The target was a response regulator receiver protein from Methanomicrobiaceae.

Target sequence: MSGDVERSADDPVKILIVEDDAIIAMDMEQVLNGKGYKVVGRVDRGEKALDAVEEKKPDIVLMDINIKGSLNGIDVAKMLLNDIHIKVIYVTAYSDVNMKEKAFETEPVGYLIKPVRETELIDMIRQATGGDS

Starting nanobody (VHH), numbered sequentially: EVQLVESGGGTVQPGGSLRLSCEVSGTGFDIYGMGWDRQAPGKQRELVATIFSSGRIYYADSVKGRFAISRDKDKNTVYLEMNNLKPEDTAVYYCDVMTQPYGSRAIFRSWGQGTQVTVSS

In silico complex, binder last:
């Protein structure tokens, strides 16, 4: 029934936010923390996202595609494919069919187009953490 | 709610063929794409083939020329024709469906329970 985290408060689902708009990133962090998730970082570029994944070991990466630096979000997701413990949810303004299809080749949990509805974000995270049943 | 019914798995000899199918049912969403993942013993799950509502098709390199994906839009059913099967194709095959709820721009991904394909002499 609840849309909250499956894991206990002592071991919450850890989320990394990859988003170059600081206001959007802050809003997502507030929503997620309020639902019992732990935002372990916010980064604005691909190179920092890779560093943060290694350091913070998130369960989920909320990944914008259009971010600062030489790597876009799809590039970063491709580099993460070898880590079976990390799941990617795209959160982006891109609605282009070709871009979405390329994104799905990186095996994400799903794809959210901005502006993001809180319920859809939470539903997708819950699905990613095995919240069915 | 998305519901997936997979069928067509089984045991065949090398060089044989199987046809997998997955019927997607439920209300309140459009189908954005349909396809198949597989997981061999001791290996990570990998994407095998996808057919998008646009008509674009993706195949993994390991199956190109041997596998063919198709869909029946009237029944929301995806098929995977697997020809010239090899022992390395042995895996659990999962239906993989991308859905877009009505009134939403979000695309969710759902997997089936899986069906075993075994290729052995």
């Amino acid at each position: 029934m609840s849309g909250d985290v499956e894991r206990s408060a002592d071991d919450p689902v850890k989320i990394l936010i990859v988003e170059d708009d600081a206001i959007i990133a802050m809003d997502m962090e507030q929503v997620l923390n309020g639902k019992g998730y732990k935002v372990v970082g916010r980064v604005d570029r691909g190179e920092k996202a890779l560093d943060a994944v290694e350091e913070k070991k998130p369960d989920i990466v909320l990944m914008d595609i259009n971010i600062k630096g030489s790597l876009n979000g799809i590039d970063v997701a491709k580099m993460l494919l070898n880590d079976i413990h990390i799941k990617v949810i795209y959160v982006t303004a891109y609605s282009d069919v070709n871009m979405k299809e390329k994104a799905f080749e990186t095996e994400p949990v799903g794809y959210l187009i901005k502006p993001v509805r809180e319920t859809e974000l939470i539903d997708m995270i819950r699905q990613a953490t095995g919240g069915d049943s | 709610e998305v519901q997936l019914v997979e069928s067509g798995g089984g045991t065949v000899q090398p060089g044989g063929s199987l046809r997998l199918s997955c019927e997607v049912s439920g209300t309140g969403f459009d189908i954005y794409g349909m396809g198949w993942d597989r997981q061999a013993p001791g290996k990570q799950r990998e994407l095998v083939a996808t057919i998008f509502s646009s008509g674009r098709i993706y195949y993994a390199d390991s199956v190109k020329g041997r596998f063919a994906i198709s869909r029946d839009k009237d029944k929301n059913t995806v098929y995977l024709e697997m020809n010239n099967l090899k022992p390395e194709d042995t895996a659990v095959y999962y239906c993989d469906v991308m859905t877009q709820p009505y009134g939403s721009r979000a695309i969710f991904r759902s997997w089936g329970q899986g069906t075993q394909v075994t290729v052995s002499s």

All structures and effects on binding here were computed from predicted interfaces, and none was measured.

The first mutant was Y32H in CDR1, where the tyrosine lay against the target's K100 and F104. Re: Y32H on this binder, it was predicted to bind more tightly, and it became the working design. The histidine only grazed K100, but the binder's R105 gained contacts with the target's I113, P115 and E120. Hydrogen bonds were also lost elsewhere, so the contacts gave no clear explanation.

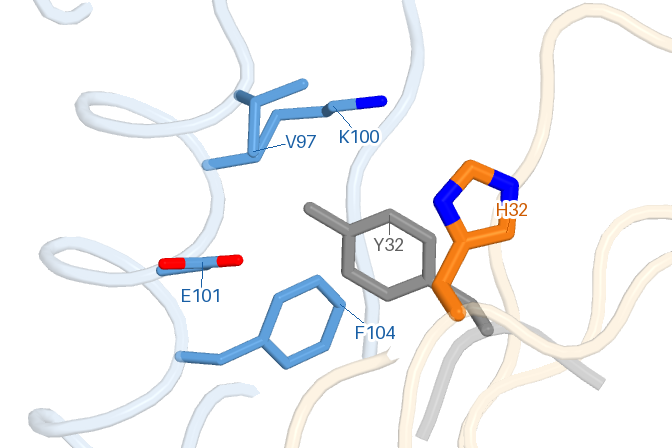
Y32H is shown with the old side chain in gray, the new one in orange, and target residues V97, K100, E101 and F104 in blue. Only one of the repeated predictions is pictured each time, with dashes for its possible hydrogen bonds; the text follows the consensus of the predictions, so the two can differ.

R56S changed a CDR2 arginine that formed salt bridges with the target's E101 and E105 and sat close to its K102. I'd call R56S a predicted winner for binding, and it was carried forward. The serine hydrogen-bonded to E101, while the binder's framework L47 gained contacts with the target's E105 and E107. Removing the positive charge beside K102 may have outweighed the loss of exposed salt bridges.

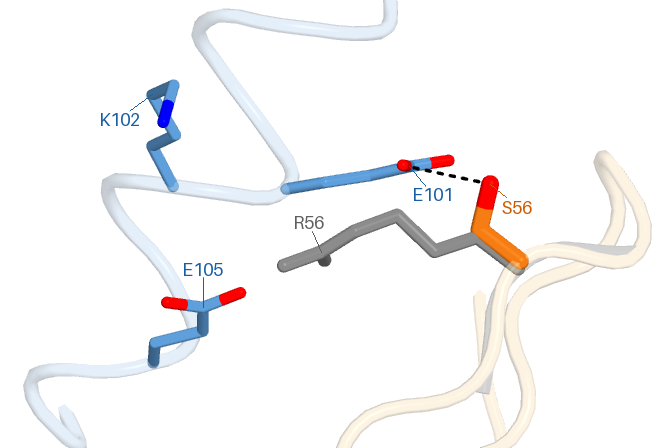
R56S is shown with the target's E101, K102 and E105.

M98L replaced a CDR3 methionine resting on the target's F104. Summary for M98L: a predicted setback, so methionine stayed. Leucine still touched F104, and the contacts did not account for the difference.

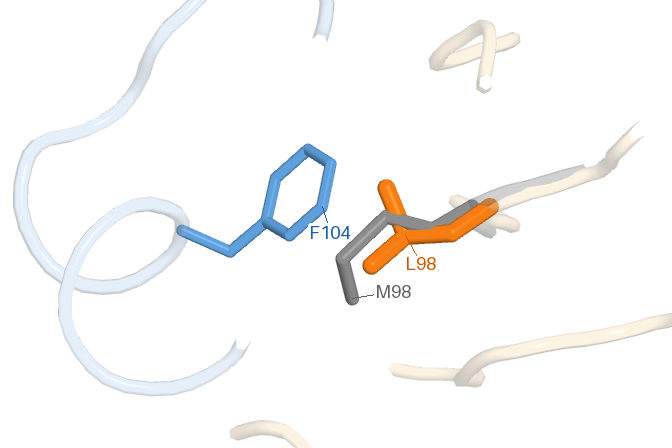
M98L is shown beside the target's F104.

A106M lengthened a CDR3 alanine that sat against the target's E120. With A106M, the predicted affinity fell sharply, and the substitution was dropped. The methionine reached D123 and M124 as well, but the binder's S104 and R109 lost their hydrogen bonds to the target's E120 and Q127. The extra bulk probably pushed the loop out of place.

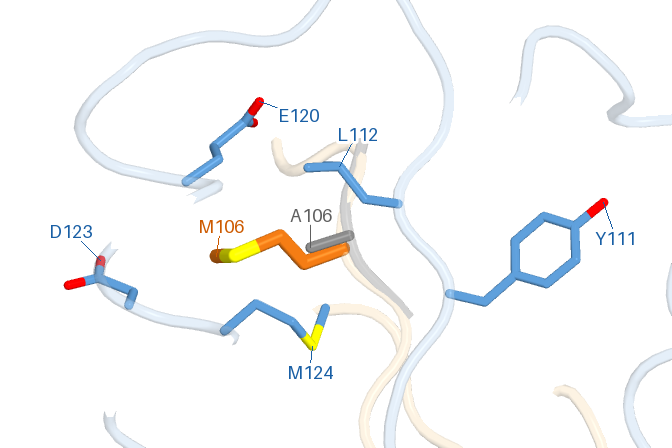
A106M is shown with the target's Y111, L112, E120, D123 and M124.

G103F put a ring on a CDR3 glycine whose backbone hydrogen-bonded to the target's R117. Re: G103F, the mutant was predicted to bind far more loosely and was discarded. It could not be placed reliably on the target, so there were no new contacts to interpret. The loop may have needed glycine's backbone freedom, or lacked room for a ring.

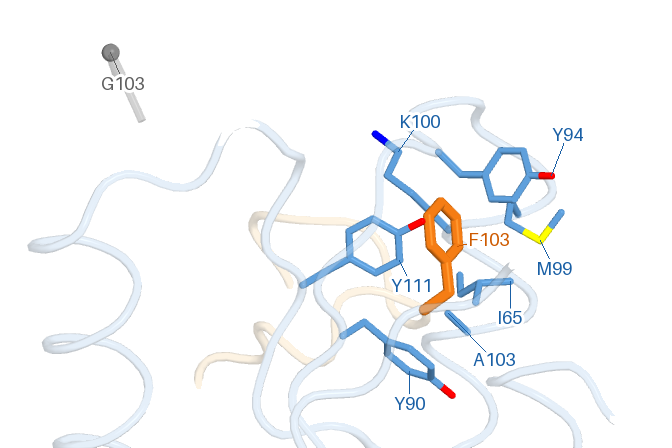
G103F is overlaid on the earlier design's pose, with the target's I65, Y90, Y94, M99, K100, A103 and Y111.

S54T added a methyl group to a CDR2 serine that hydrogen-bonded to the target's E101. I'd call S54T a loser for predicted binding, and serine was retained. Threonine made the same hydrogen bond, which left the result unexplained, though its branched shape may have fitted the loop less well.

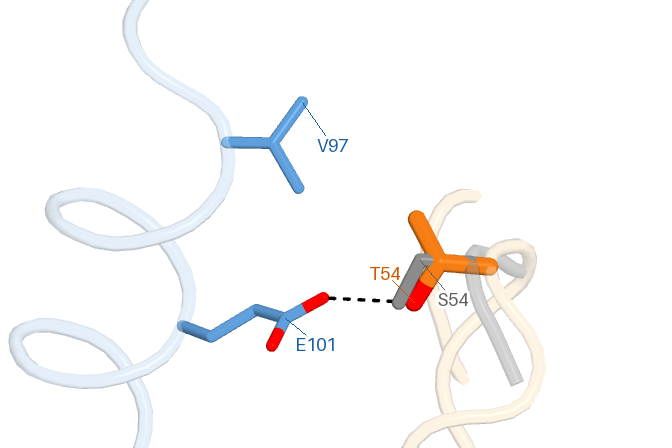
S54T is shown with the target's V97 and E101.

H32F returned to CDR1, where the working design's histidine now hydrogen-bonded to the target's K100. Summary for H32F: a predicted improvement, and the new working design. Phenylalanine lay across K100, E101 and F104. Lysine and glutamate have nonpolar stems behind their charged tips, and these, together with F104, plausibly suited a hydrophobic ring. Since histidine had outdone tyrosine, the original hydroxyl may have been a liability.

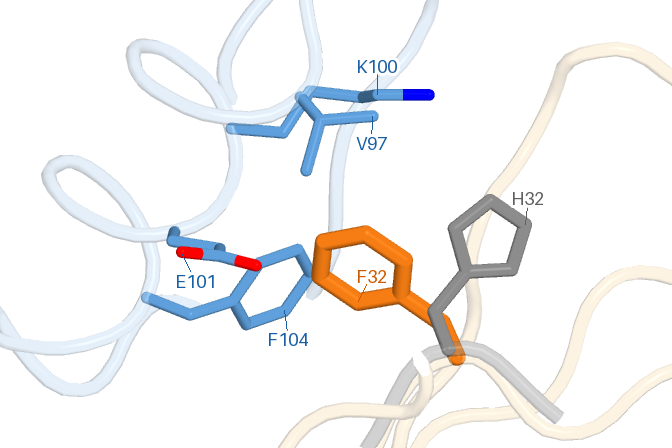
H32F is shown with the target's V97, K100, E101 and F104.

I107Q swapped a CDR3 isoleucine that nestled against the target's K100 and F104 and made a backbone hydrogen bond with its Y111. With I107Q, the computed affinity dropped steeply, so isoleucine stayed. Glutamine kept all of those partners. The likely cost was placing a polar amide on a greasy patch, where it would give up water without finding good replacement hydrogen bonds.

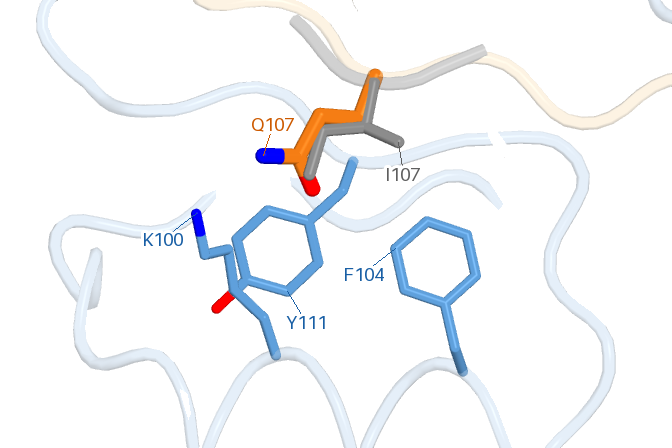
I107Q is shown with the target's K100, F104 and Y111.

F32N exchanged the CDR1 ring covering the target's K100, E101 and F104 for a small amide. Re: F32N, the prediction was looser binding, and the working design was unchanged. Asparagine merely brushed K100, and the binder's R109 also lost touch with F104. The reduced coverage apparently mattered more than the hydrogen bonds that the binder's R105 regained.

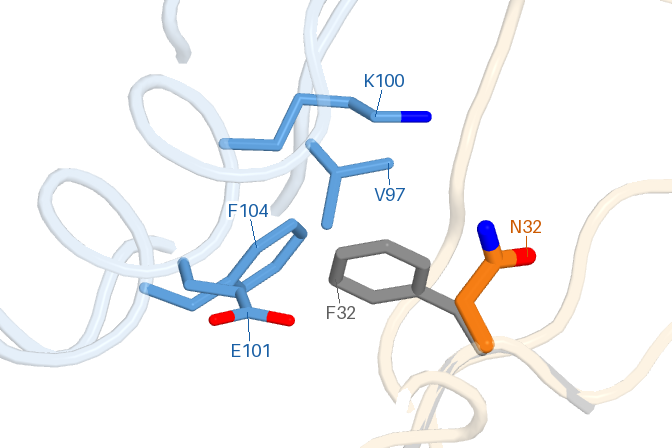
F32N is shown with the target's V97, K100, E101 and F104.

F52I altered a CDR2 phenylalanine that leaned on the target's E101 and F104. I'd call F52I a heavy loser for predicted binding, and it was not kept. The model found no dependable arrangement for the complex. My inference is that hydrophobicity alone was insufficient, and that a broad, flat ring helped seat CDR2 on this helix.

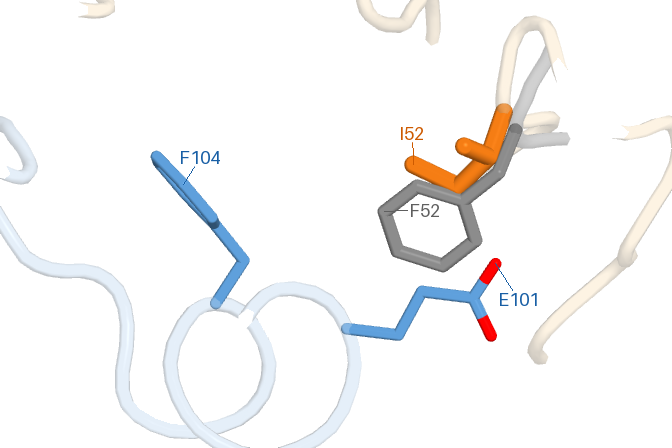
F52I is shown with the target's E101 and F104.

F32I made the same exchange in CDR1, at the ring touching the target's K100, E101 and F104. Summary for F32I: a setback in predicted binding, so phenylalanine remained. Isoleucine held no consistent contact with the target, and the binder's R109 again came away from F104. Like asparagine, it probably lacked the reach and flat face to cover this patch.

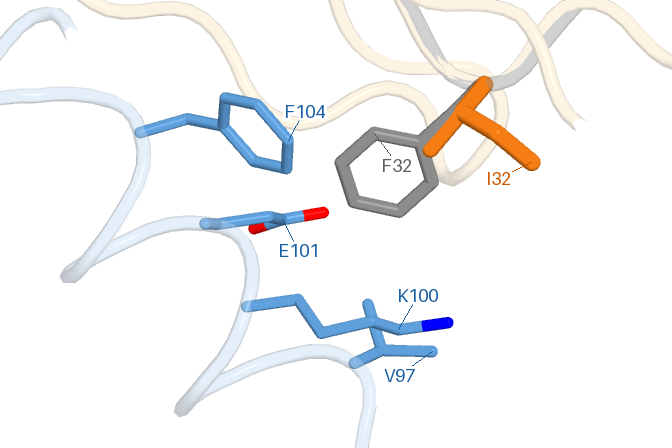
F32I is shown with the target's V97, K100, E101 and F104.

S104K placed a positive charge in CDR3, where the serine hydrogen-bonded to the target's E120. With S104K, the expected affinity fell a long way, and the mutant was set aside. Lysine only skimmed the acidic E120 and D123, and the binder's G103 lost its hydrogen bond to the target's R117. A long, mobile chain seemed a poor replacement for a short, well-placed hydroxyl, and repulsion from R117 may have contributed.

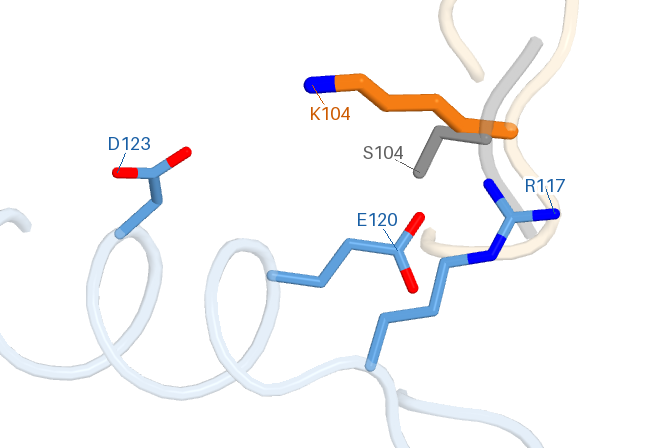
S104K is shown with the target's R117, E120 and D123.

M98V shortened the CDR3 methionine that contacted the target's F104. Re: M98V, it was predicted to bind about as well as the working design, which kept its methionine. Valine still reached F104, and the binder's R105 and A106 gained contacts around the target's I113 and E120. Because valine was tolerated and leucine was not, shape may have mattered more than size.

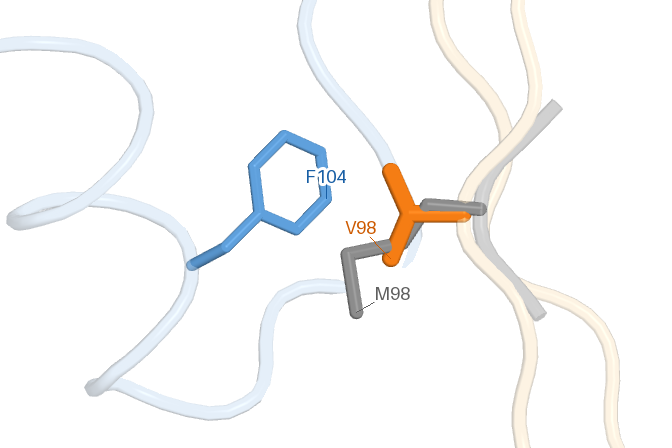
M98V is shown beside the target's F104.

R105K changed a CDR3 arginine that lay along the target's I113 and hydrogen-bonded to the backbone of its K114. I'd call R105K neutral for predicted binding, and it was not adopted. Lysine kept the I113 contact without the hydrogen bond, suggesting that this bond added little and that either long side chain could serve.

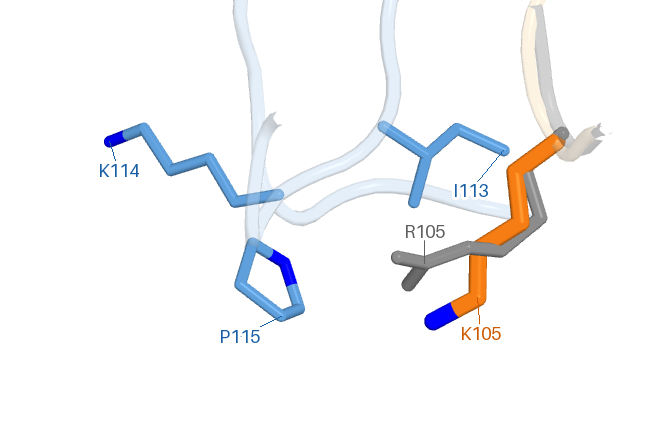
R105K is shown with the target's I113, K114 and P115.

F108Y added a hydroxyl to a CDR3 ring resting against the target's M124. Summary for F108Y: an improvement in predicted binding, and it was kept. Tyrosine preserved that contact, while the binder's R109 gained a salt bridge to the target's E107 and framework Q44 settled against the target's N82. The hydroxyl had no clear partner, so the benefit may have been indirect, and it came even though the binder's D37 moved near the like-charged E107.

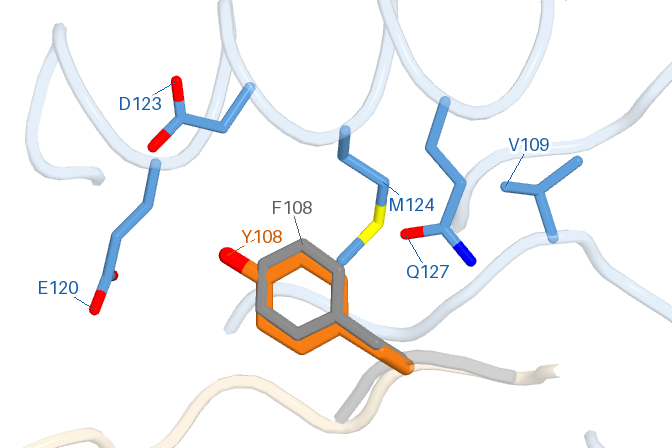
F108Y is shown with the target's V109, E120, D123, M124 and Q127.

That mutant was the best overall. It carried Y32F+R56S+F108Y relative to the start, had a confidently modelled interface, and was predicted to bind far better than the starting nanobody.

Final sequence: EVQLVESGGGTVQPGGSLRLSCEVSGTGFDIFGMGWDRQAPGKQRELVATIFSSGSIYYADSVKGRFAISRDKDKNTVYLEMNNLKPEDTAVYYCDVMTQPYGSRAIYRSWGQGTQVTVSS

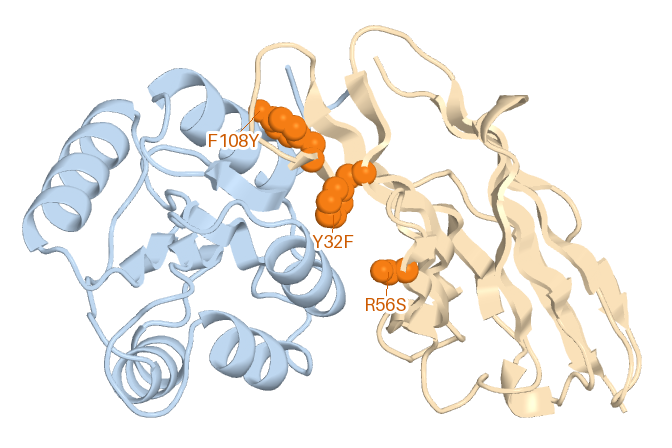
The final complex is shown with the target in pale blue, the binder in pale orange, and the side chains that differ from the start as orange spheres.

The predictions favored a hydrophobic cover over the target's K100, E101 and F104, with phenylalanine at binder positions 32 and 52, isoleucine at 107, and methionine or valine at 98. Beside it, they favored serines at binder positions 54 and 56, hydrogen-bonding to the target's E101 without bringing a positive charge near its K102.

In CDR3, the favored arrangement had backbone hydrogen bonds from the binder's I107 and R109 to the target's Y111 and V109, with tyrosine at 108 against the target's M124. Arginine or lysine served at binder position 105, while G103, S104 and A106 stayed small near the target's R117 and E120.

The changes to avoid, according to the predictions, were bulk at those small CDR3 positions, a polar amide at binder position 107, and loss of the ring at 32 or 52. Even the conservative M98L and S54T were disfavored, so keeping a contact did not guarantee keeping the predicted affinity.